# Side-chain substitutions in a minibinder against 3-dehydroquinate dehydratase

The surface this binder covers on 3-dehydroquinate dehydratase from Methanosarcinales is mostly helical, with leucines and tyrosines lying among polar and charged side chains. The 82-residue minibinder meets it with its first and third helices.

Target sequence: MVQIVAAIADDPLKNAIRAVHEGADMIEIRIDLLNPNIQVGSLHSLHSLLEDLKDAIELPIIVTNRMRAEGGGFAGSEEERIKILLAAIEMTDLVDIELQTESEYRDAVVGRAKENGGSVIVSHHDFSETPDRAVMRRILSDCFNSGADIAKLAVTPHSYLDALHLLEVTLDCASKSKSVCTIGMGEYGVHTRVIAPLYGSTLAYVSVGAATAPGQLSIRELKRTLAVLSCD

Starting binder: SRREQIIQGAYAIGSSVIEYMMRRMGVSEEDRRAFLAEMKRRADELVASLPEDISNRELKLALFRLYLRMTREMIDRFDPNR

Predicted starting complex, target first:
């Protein structure tokens, strides 16, 4: 069963509450997109936000501090980015860490999350193209070998054939009982955001407030699209 | 039955996605109907070939494998950018 993840880029308490009302199953806090006072201020401000979120909503929380090379907005150094993420892990249910994060930093994040009984998403984003299927399979395998509970791959199709290749890789992982999340970004990937769950994607990302990734649908748009696709 | 619900649901979604893509490719109504009719026929043949005790998971996988194959056939036939 797919989980709808509401990705939150601003006004996190208000938008988390909205996400609950709109039917999200989880929220994702994009630390790298939050107000600079929270992002690069004291860890006290981040901890206060996470406490307020846990008091206000019952949904699982994914914490993400996206690296700049993969579309993130964090202004500080990699050391600072990871330090902030490590501090957030104990107050959240899942963490997202990029496959391409330096292995020492990535291993620390994975280890901290596992020690606290949390789950790990290891992710890779290609905003330029869709790699061939062999490369996509290798990326997903590397995510699992790095400690992922869920391997997340977001790519940019430039044709419906590109999108088909992403769905083939998705189904292949699901047939092997591997937990995967796949996302087709951009014009040729729109349908994959809706149907990847049917091919075995375990998460579906939607936006609340400001968009967090190219081509991301709002919860309302995703539900509308699913309704249209289920009608005959 | 649950088996029939899975079969009908998978076809409804699979055919809707394929028709969506065909419309964006500018495929004629006649060609869309013919392709979807073939899709239905092949789905029925697949189901008839499957064990009566197949699990719900394996039934869904078999159906969506067929629909991926048919999506490739549709792209090969109709997509100028393939």
């Amino acid at each position: 069963m797919v989980q709808i993840v509401a990705a939150i880029a601003d006004d996190p308490l208000k938008n988390a509450i909205r996400a609950v009302h709109e039917g999200a199953d989880m929220i994702e806090i994009r630390i790298d997109l939050l107000n600079p006072n929270i992002q690069v201020g004291s860890l006290h401000s981040l901890h206060s936000l996470l406490e307020d979120l846990k008091d206000a909503i019952e949904l699982p929380i994914i914490v993400t501090n996206r690296m700049r090379a993969e579309g993130g907005g964090f202004a500080g150094s990699e050391e600072e980015r990871i330090k902030i993420l490590l501090a957030a892990i104990e107050m959240t249910d899942l963490v997202d860490i990029e496959l391409q994060t330096e292995s020492e930093y990535r291993d620390a994040v994975v280890g901290r999350a596992k020690e606290n009984g949390g789950s790990v998403i290891v992710s890779h984003h290609d905003f330029s193209e869709t790699p061939d299927r062999a490369v996509m399979r290798r990326i997903l395998s590397d995510c699992f070998n790095s400690g992922a509970d869920i391997a997340k791959l977001a790519v940019t199709p430039h044709s419906y054939l590109d999108a088909l290749h992403l769905l083939e890789v998705t189904l292949d992982c699901a047939s092997k009982s591997k937990s995967v999340c796949t996302i087709g970004m951009g014009e040729y990937g729109v349908h994959t955001r809706v149907i990847a769950p049917l091919y075995g994607s375990t998460l579906a990302y939607v936006s609340v407030g400001a968009a967090t990734a190219p081509g991301q649908l709002s919860i309302r748009e995703l539900k509308r699209t699913l309704a249209v696709l289920s009608c005959d | 039955s649950r088996r029939e619900q899975i079969i009908q649901g998978a076809y409804a979604i699979g055919s809707s996605v394929i028709e969506y893509m065909m419309r964006r490719m500018g495929v004629s109504e006649e060609d869309r109907r013919a392709f979807l009719a073939e899709m239905k026929r092949r789905a029925d043949e697949l189901v008839a070939s499957l064990p009566e005790d197949i699990s719900n998971r394996e039934l869904k996988l078999a159906l969506f494998r067929l629909y991926l194959r048919m999506t490739r056939e549709m792209i090969d036939r109709f997509d100028p950018n393939r």

None of these binders has been made or assayed, so all structures and effects on binding are predictions. Each variant is compared with the parent sequence, meaning the best design so far. Below, residues numbered up to 82 are the binder's, and higher numbers are the target's.

## Leu68Lys and Asp79Arg

What happens when the binder takes on two basic side chains?

Prediction: A large loss of binding. Leu68, in helix 3, rests against the target's Leu164, Leu167, Glu168 and Tyr199, while loop residue Asp79 only grazes Tyr160. The variant cannot be placed reliably on the target. Burying a charge among leucines is a likely cause, though the two substitutions are not separated.

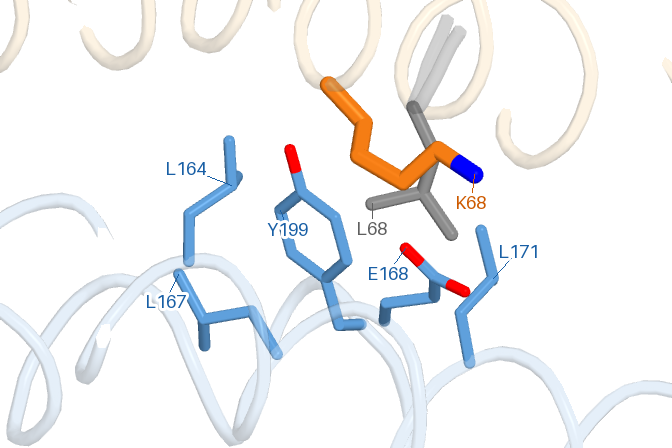
Leu68Lys beside Leu164, Leu167 and Tyr199, with the old side chain gray, the new one orange and target residues blue. The close-ups each come from a single predicted structure, whose polar contacts are dashed; some don't hold up in repeat predictions, and the text doesn't count them.

## Val17Ile and Met25Trp

How does extra bulk in helix 1 affect binding?

Prediction: Binding is expected to weaken sharply. In the parent sequence, Val17 lies against the target's His191 and Ile195, and Met25 against Tyr160. Either larger side chain might crowd its neighbours, but no dependable bound structure emerges to show this.

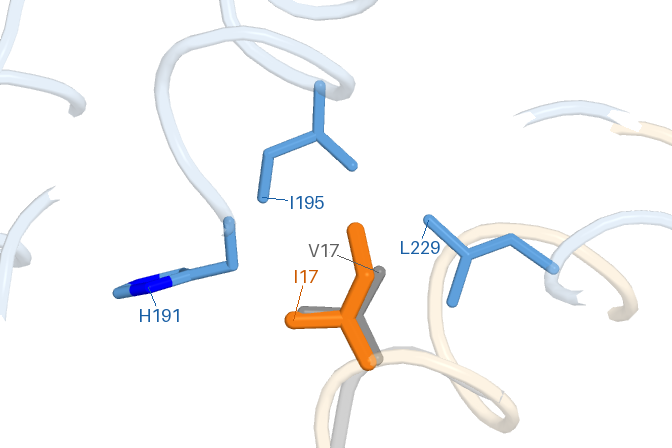
Val17Ile near target His191, Ile195 and Leu229, with the variant overlaid on the earlier design's pose.

## Ala12Ile and Met21Gln

What do a branched and a polar side chain do in helix 1?

Prediction: The pair is predicted to weaken binding. Position 12 has no lasting contact in either form. Gln21 still touches the target's Tyr160 but exchanges methionine's packing against His191 for a hydrogen bond, suggesting that nonpolar contact suits this spot better.

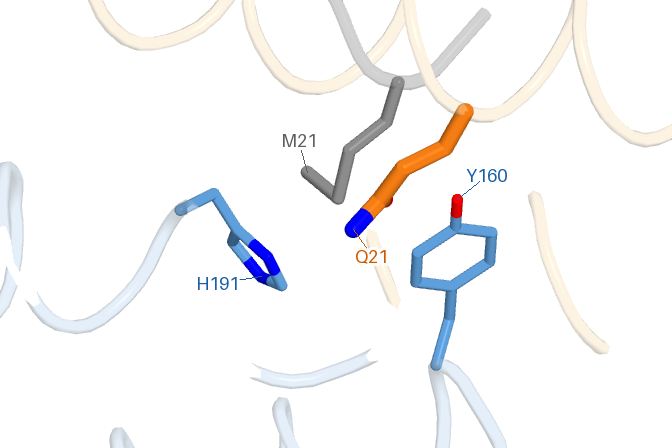
Met21Gln with target Tyr160 and His191.

## Arg72Asp and Arg82Thr

What follows from replacing two arginines?

Prediction: A large loss, with no reliable bound arrangement. Arg72, in helix 3, touches the target's Leu161 and Leu164 close to the like-charged Arg133, while terminal Arg82 just brushes Leu161. Aspartate should relieve that repulsion, but it may be too short to cover the leucines and may be repelled by target Glu168.

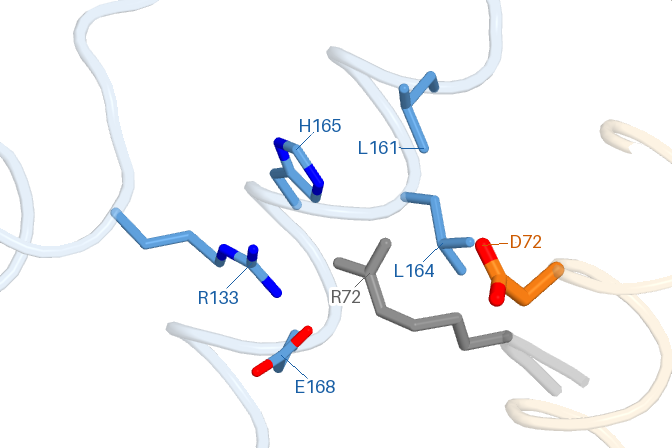
Arg72Asp among target Arg133, Leu161, Leu164 and Glu168.

## Leu68Glu and Arg72Ile

How does helix 3 fare with an acid at 68 and a nonpolar residue at 72?

Prediction: Binding is predicted to weaken greatly. Both original side chains contact the target's Leu164, and the variant's position is too uncertain to assign new contacts. Glutamate would put a charge among leucines and beside Glu168, a plausible cost, although Ile72 may contribute.

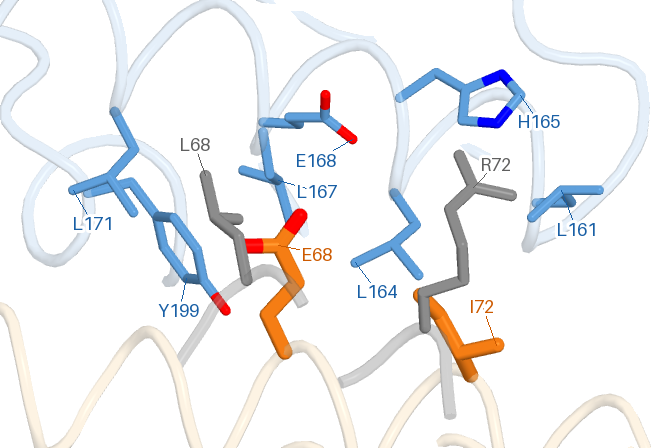
Leu68Glu and Arg72Ile with target Leu161, Leu164, Leu167 and Glu168.

## Tyr20Trp and Ala43His

What comes of a larger ring in helix 1 and a histidine in helix 2?

Prediction: A gain in binding. Tyr20 leans on the target's His191, whereas Trp20 also reaches Val190 and Pro214. His43, like the alanine before it, makes no stable contact, so the broader ring is the likelier source. Both substitutions enter the parent sequence.

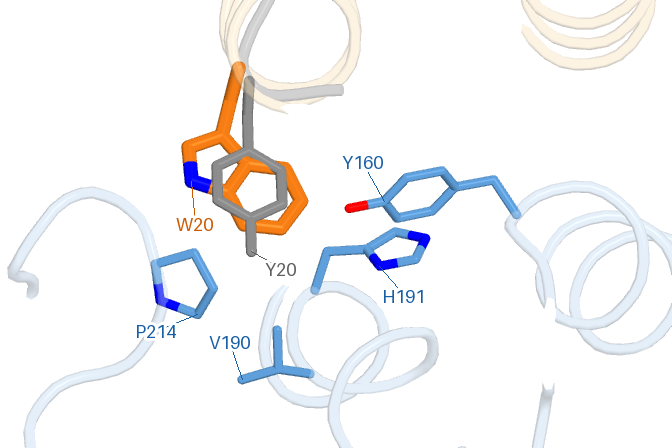
Tyr20Trp with target Val190, His191 and Pro214, the old binder overlaid on the new pose.

## Lys60Arg and Leu61Met

Do two conservative substitutions in helix 3 matter?

Prediction: Binding is essentially unchanged. Arg60 keeps lysine's hydrogen bond to the target's Leu229 backbone and its contacts with Leu229 and Cys231. Met61 covers Leu171 and Ser175 as leucine does. The binder's Arg57 loses hydrogen bonds to Ser175 and Ser177, with no evident net cost. The parent sequence stays.

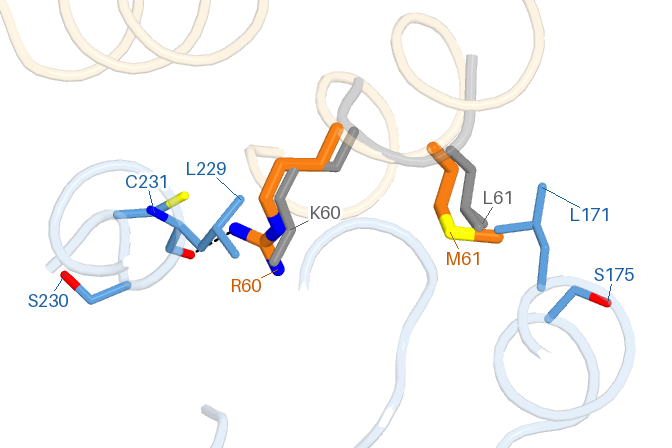
Lys60Arg and Leu61Met beside target Leu171, Ser175, Leu229 and Cys231.

## Gly14Asp and Asn56Pro

What is the effect of an aspartate in helix 1 and a proline in helix 3?

Prediction: The pair is predicted to strengthen binding greatly. Gly14 has no persistent contact, but Asp14 sits against the target's Tyr199 and hydrogen-bonds to it. A carboxylate is a good partner for a tyrosine hydroxyl, which may explain the gain. Pro56 gives up a faint contact with Cys231 and might stiffen the start of its helix.

Packing also shifts elsewhere: binder Met21, Leu61 and Leu63 pick up contacts, while Phe64 and Leu68 lose some. Both substitutions are carried forward.

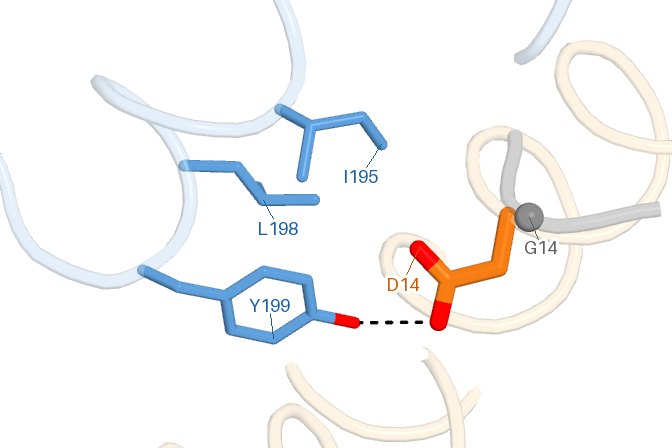
Gly14Asp with target Ile195, Leu198 and Tyr199.

## Lys60Trp and Tyr67Leu

What if helix 3 takes a ring at 60 and gives one up at 67?

Prediction: A loss of binding. Lys60 now contacts the target's Tyr199. Trp60 keeps that contact and adds Leu171, Ala174 and a hydrogen bond to the Leu198 backbone. Leu67, however, loses tyrosine's hold on Ile195 and scarcely reaches Tyr199. That loss, or packing shifts elsewhere, may outweigh the additions.

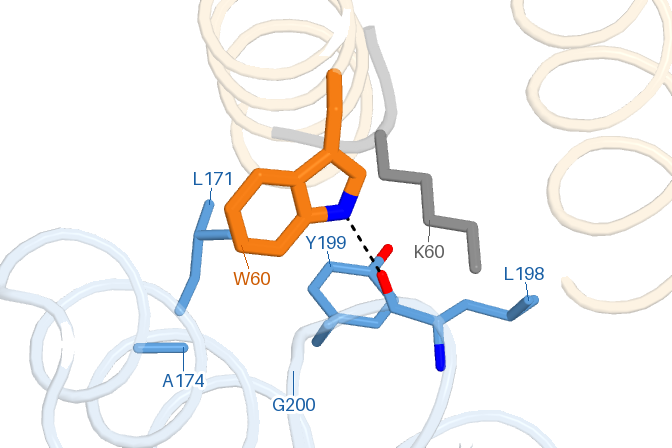
Lys60Trp among target Leu171, Ala174, Leu198 and Tyr199.

## Leu61Phe and Arg72Lys

How do an aromatic residue at 61 and a different base at 72 compare?

Prediction: Binding stays about level, and neither is kept. Phe61 adds the target's Leu171 to contacts with Ala174 and Ser175. Lys72 lacks the salt bridge that Arg72 now makes with Glu168, but touches Leu161 and Leu164. A long, basic side chain seems sufficient here.

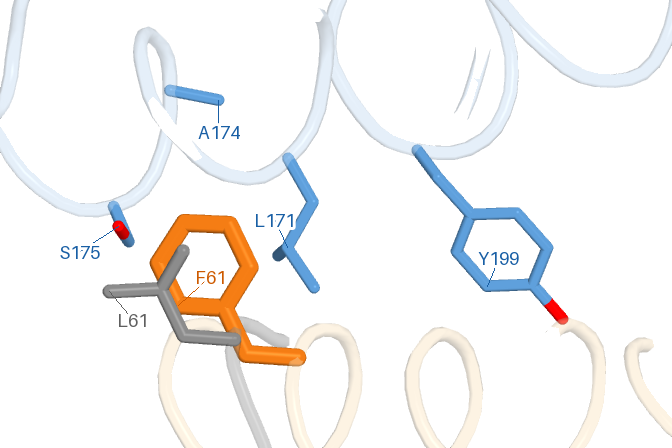
Leu61Phe near target Leu171, Ala174 and Ser175.

## Arg57Phe and Arg65Glu

How does binding respond when these helix 3 arginines change?

Prediction: No appreciable change. Arg57 hydrogen-bonds to the target's Ser177 and the backbone of Ala174 and Ser175, while Phe57 merely skims them. Glu65 touches Leu171 just as Arg65 does. Those hydrogen bonds appear dispensable, and the parent sequence stands.

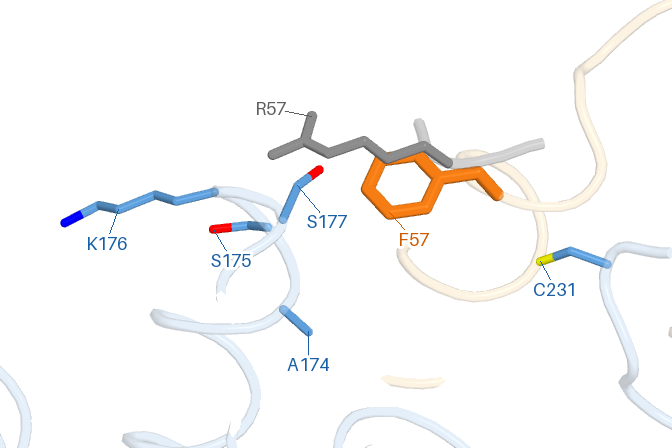
Arg57Phe with target Ala174, Ser175, Ser177 and Cys231.

## Ser16Met and Leu68Trp

What do larger nonpolar residues at 16 and 68 do?

Prediction: Weaker binding is expected. Position 16, in helix 1, has no sustained contact either way. Trp68 hydrogen-bonds with the target's Leu164 backbone and Tyr199, but loses leucine's contacts with Leu167 and Leu171. Binder Asp14 also parts from Tyr199, suggesting that the bulky ring disturbs that pairing.

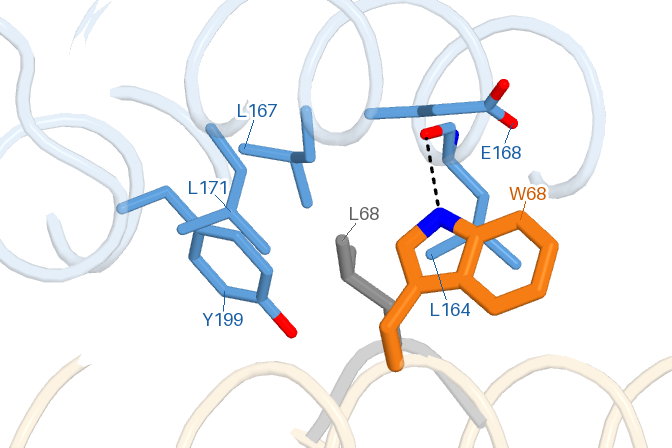
Leu68Trp among target Leu164, Leu167, Glu168 and Tyr199.

## Arg57Glu and Tyr67Lys

What results from reversing one charge in helix 3 and adding another?

Prediction: Binding is predicted to weaken. Glu57 drops arginine's hydrogen bonds, and Lys67 leaves the target's Ile195 for a glancing contact with Tyr199. Since position 57 tolerates phenylalanine, removing Tyr67 is the stronger suspect, though the charge reversal may also matter.

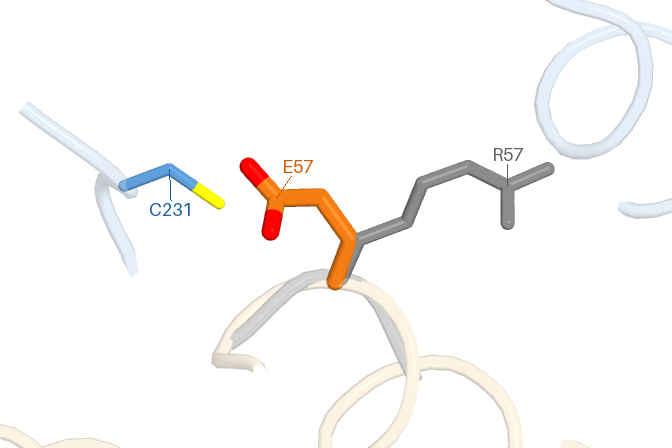
Arg57Glu and target Cys231, with the old binder overlaid on the new pose.

## Asp14Trp and Arg65Leu

What happens when two charged residues become nonpolar?

Prediction: A large loss of binding. Trp14 lies against the target's Ile195 and Tyr199 without aspartate's hydrogen bond, while Leu65 preserves the Leu171 contact. Binder Arg57 and Leu61 also lose their contacts with Ala174. Position 14 probably needs a small polar partner for Tyr199 more than it needs bulk.

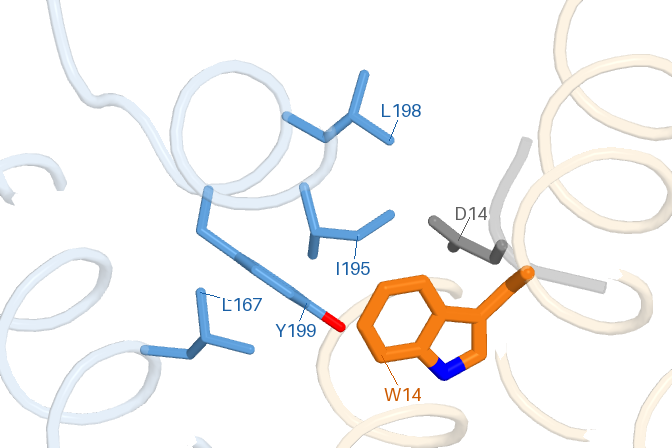
Asp14Trp beside target Ile195, Leu198 and Tyr199.

## Met25Ala and Arg57Gln

What is the effect of shortening these two side chains?

Prediction: Binding is much the same, so the parent sequence is retained. Ala25 no longer reaches the target's Tyr160, and Gln57 trades arginine's hydrogen bonds for a light touch on Cys231. Neither original side chain appears essential.

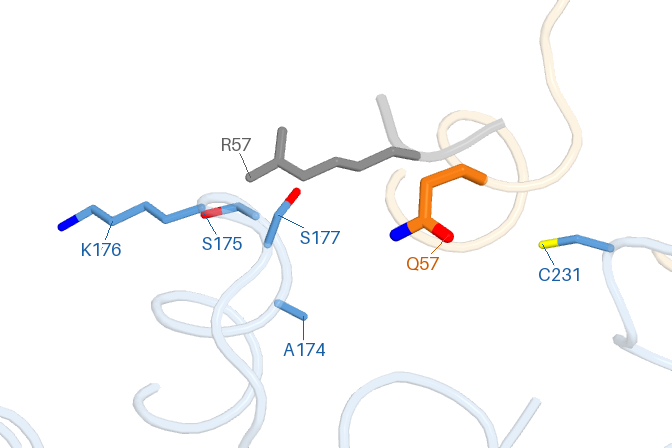
Arg57Gln near target Ala174, Ser175, Ser177 and Cys231.

## What this target wants from a binder

The best design overall carries Gly14Asp, Tyr20Trp, Ala43His and Asn56Pro, for a large predicted gain over the start and a confidently modelled interface.

Final binder: SRREQIIQGAYAIDSSVIEWMMRRMGVSEEDRRAFLAEMKRRHDELVASLPEDISPRELKLALFRLYLRMTREMIDRFDPNR

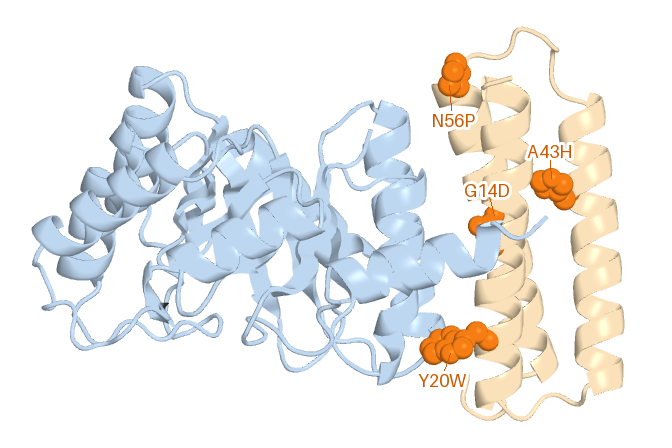
The final complex, with the target pale blue, the binder pale orange and side chains that differ from the start as orange spheres.

Because substitutions come in pairs, preferences at single positions are inferences. In helix 1, the predictions favor aspartate at 14 to hydrogen-bond with the target's Tyr199, tryptophan at 20 against Val190, and nonpolar Val17 and Met21 around His191. Binder Ile13 contacts Leu198, and Arg24 bonds to Tyr160 and Glu187, though neither is varied.

In helix 3, they favor tyrosine at 67 against the target's Ile195, leucine at 68 among Leu164, Leu167 and Leu171, and a long basic residue at 72 over Leu164. Binder positions 25, 57, 61 and 65 accept some change, and 60 accepts arginine.

The predictions argue against charge at 68, tryptophan at 14 or 68, glutamine at 21 and replacing Tyr67. Added contacts alone are a poor guide here, since they can come at the expense of existing ones.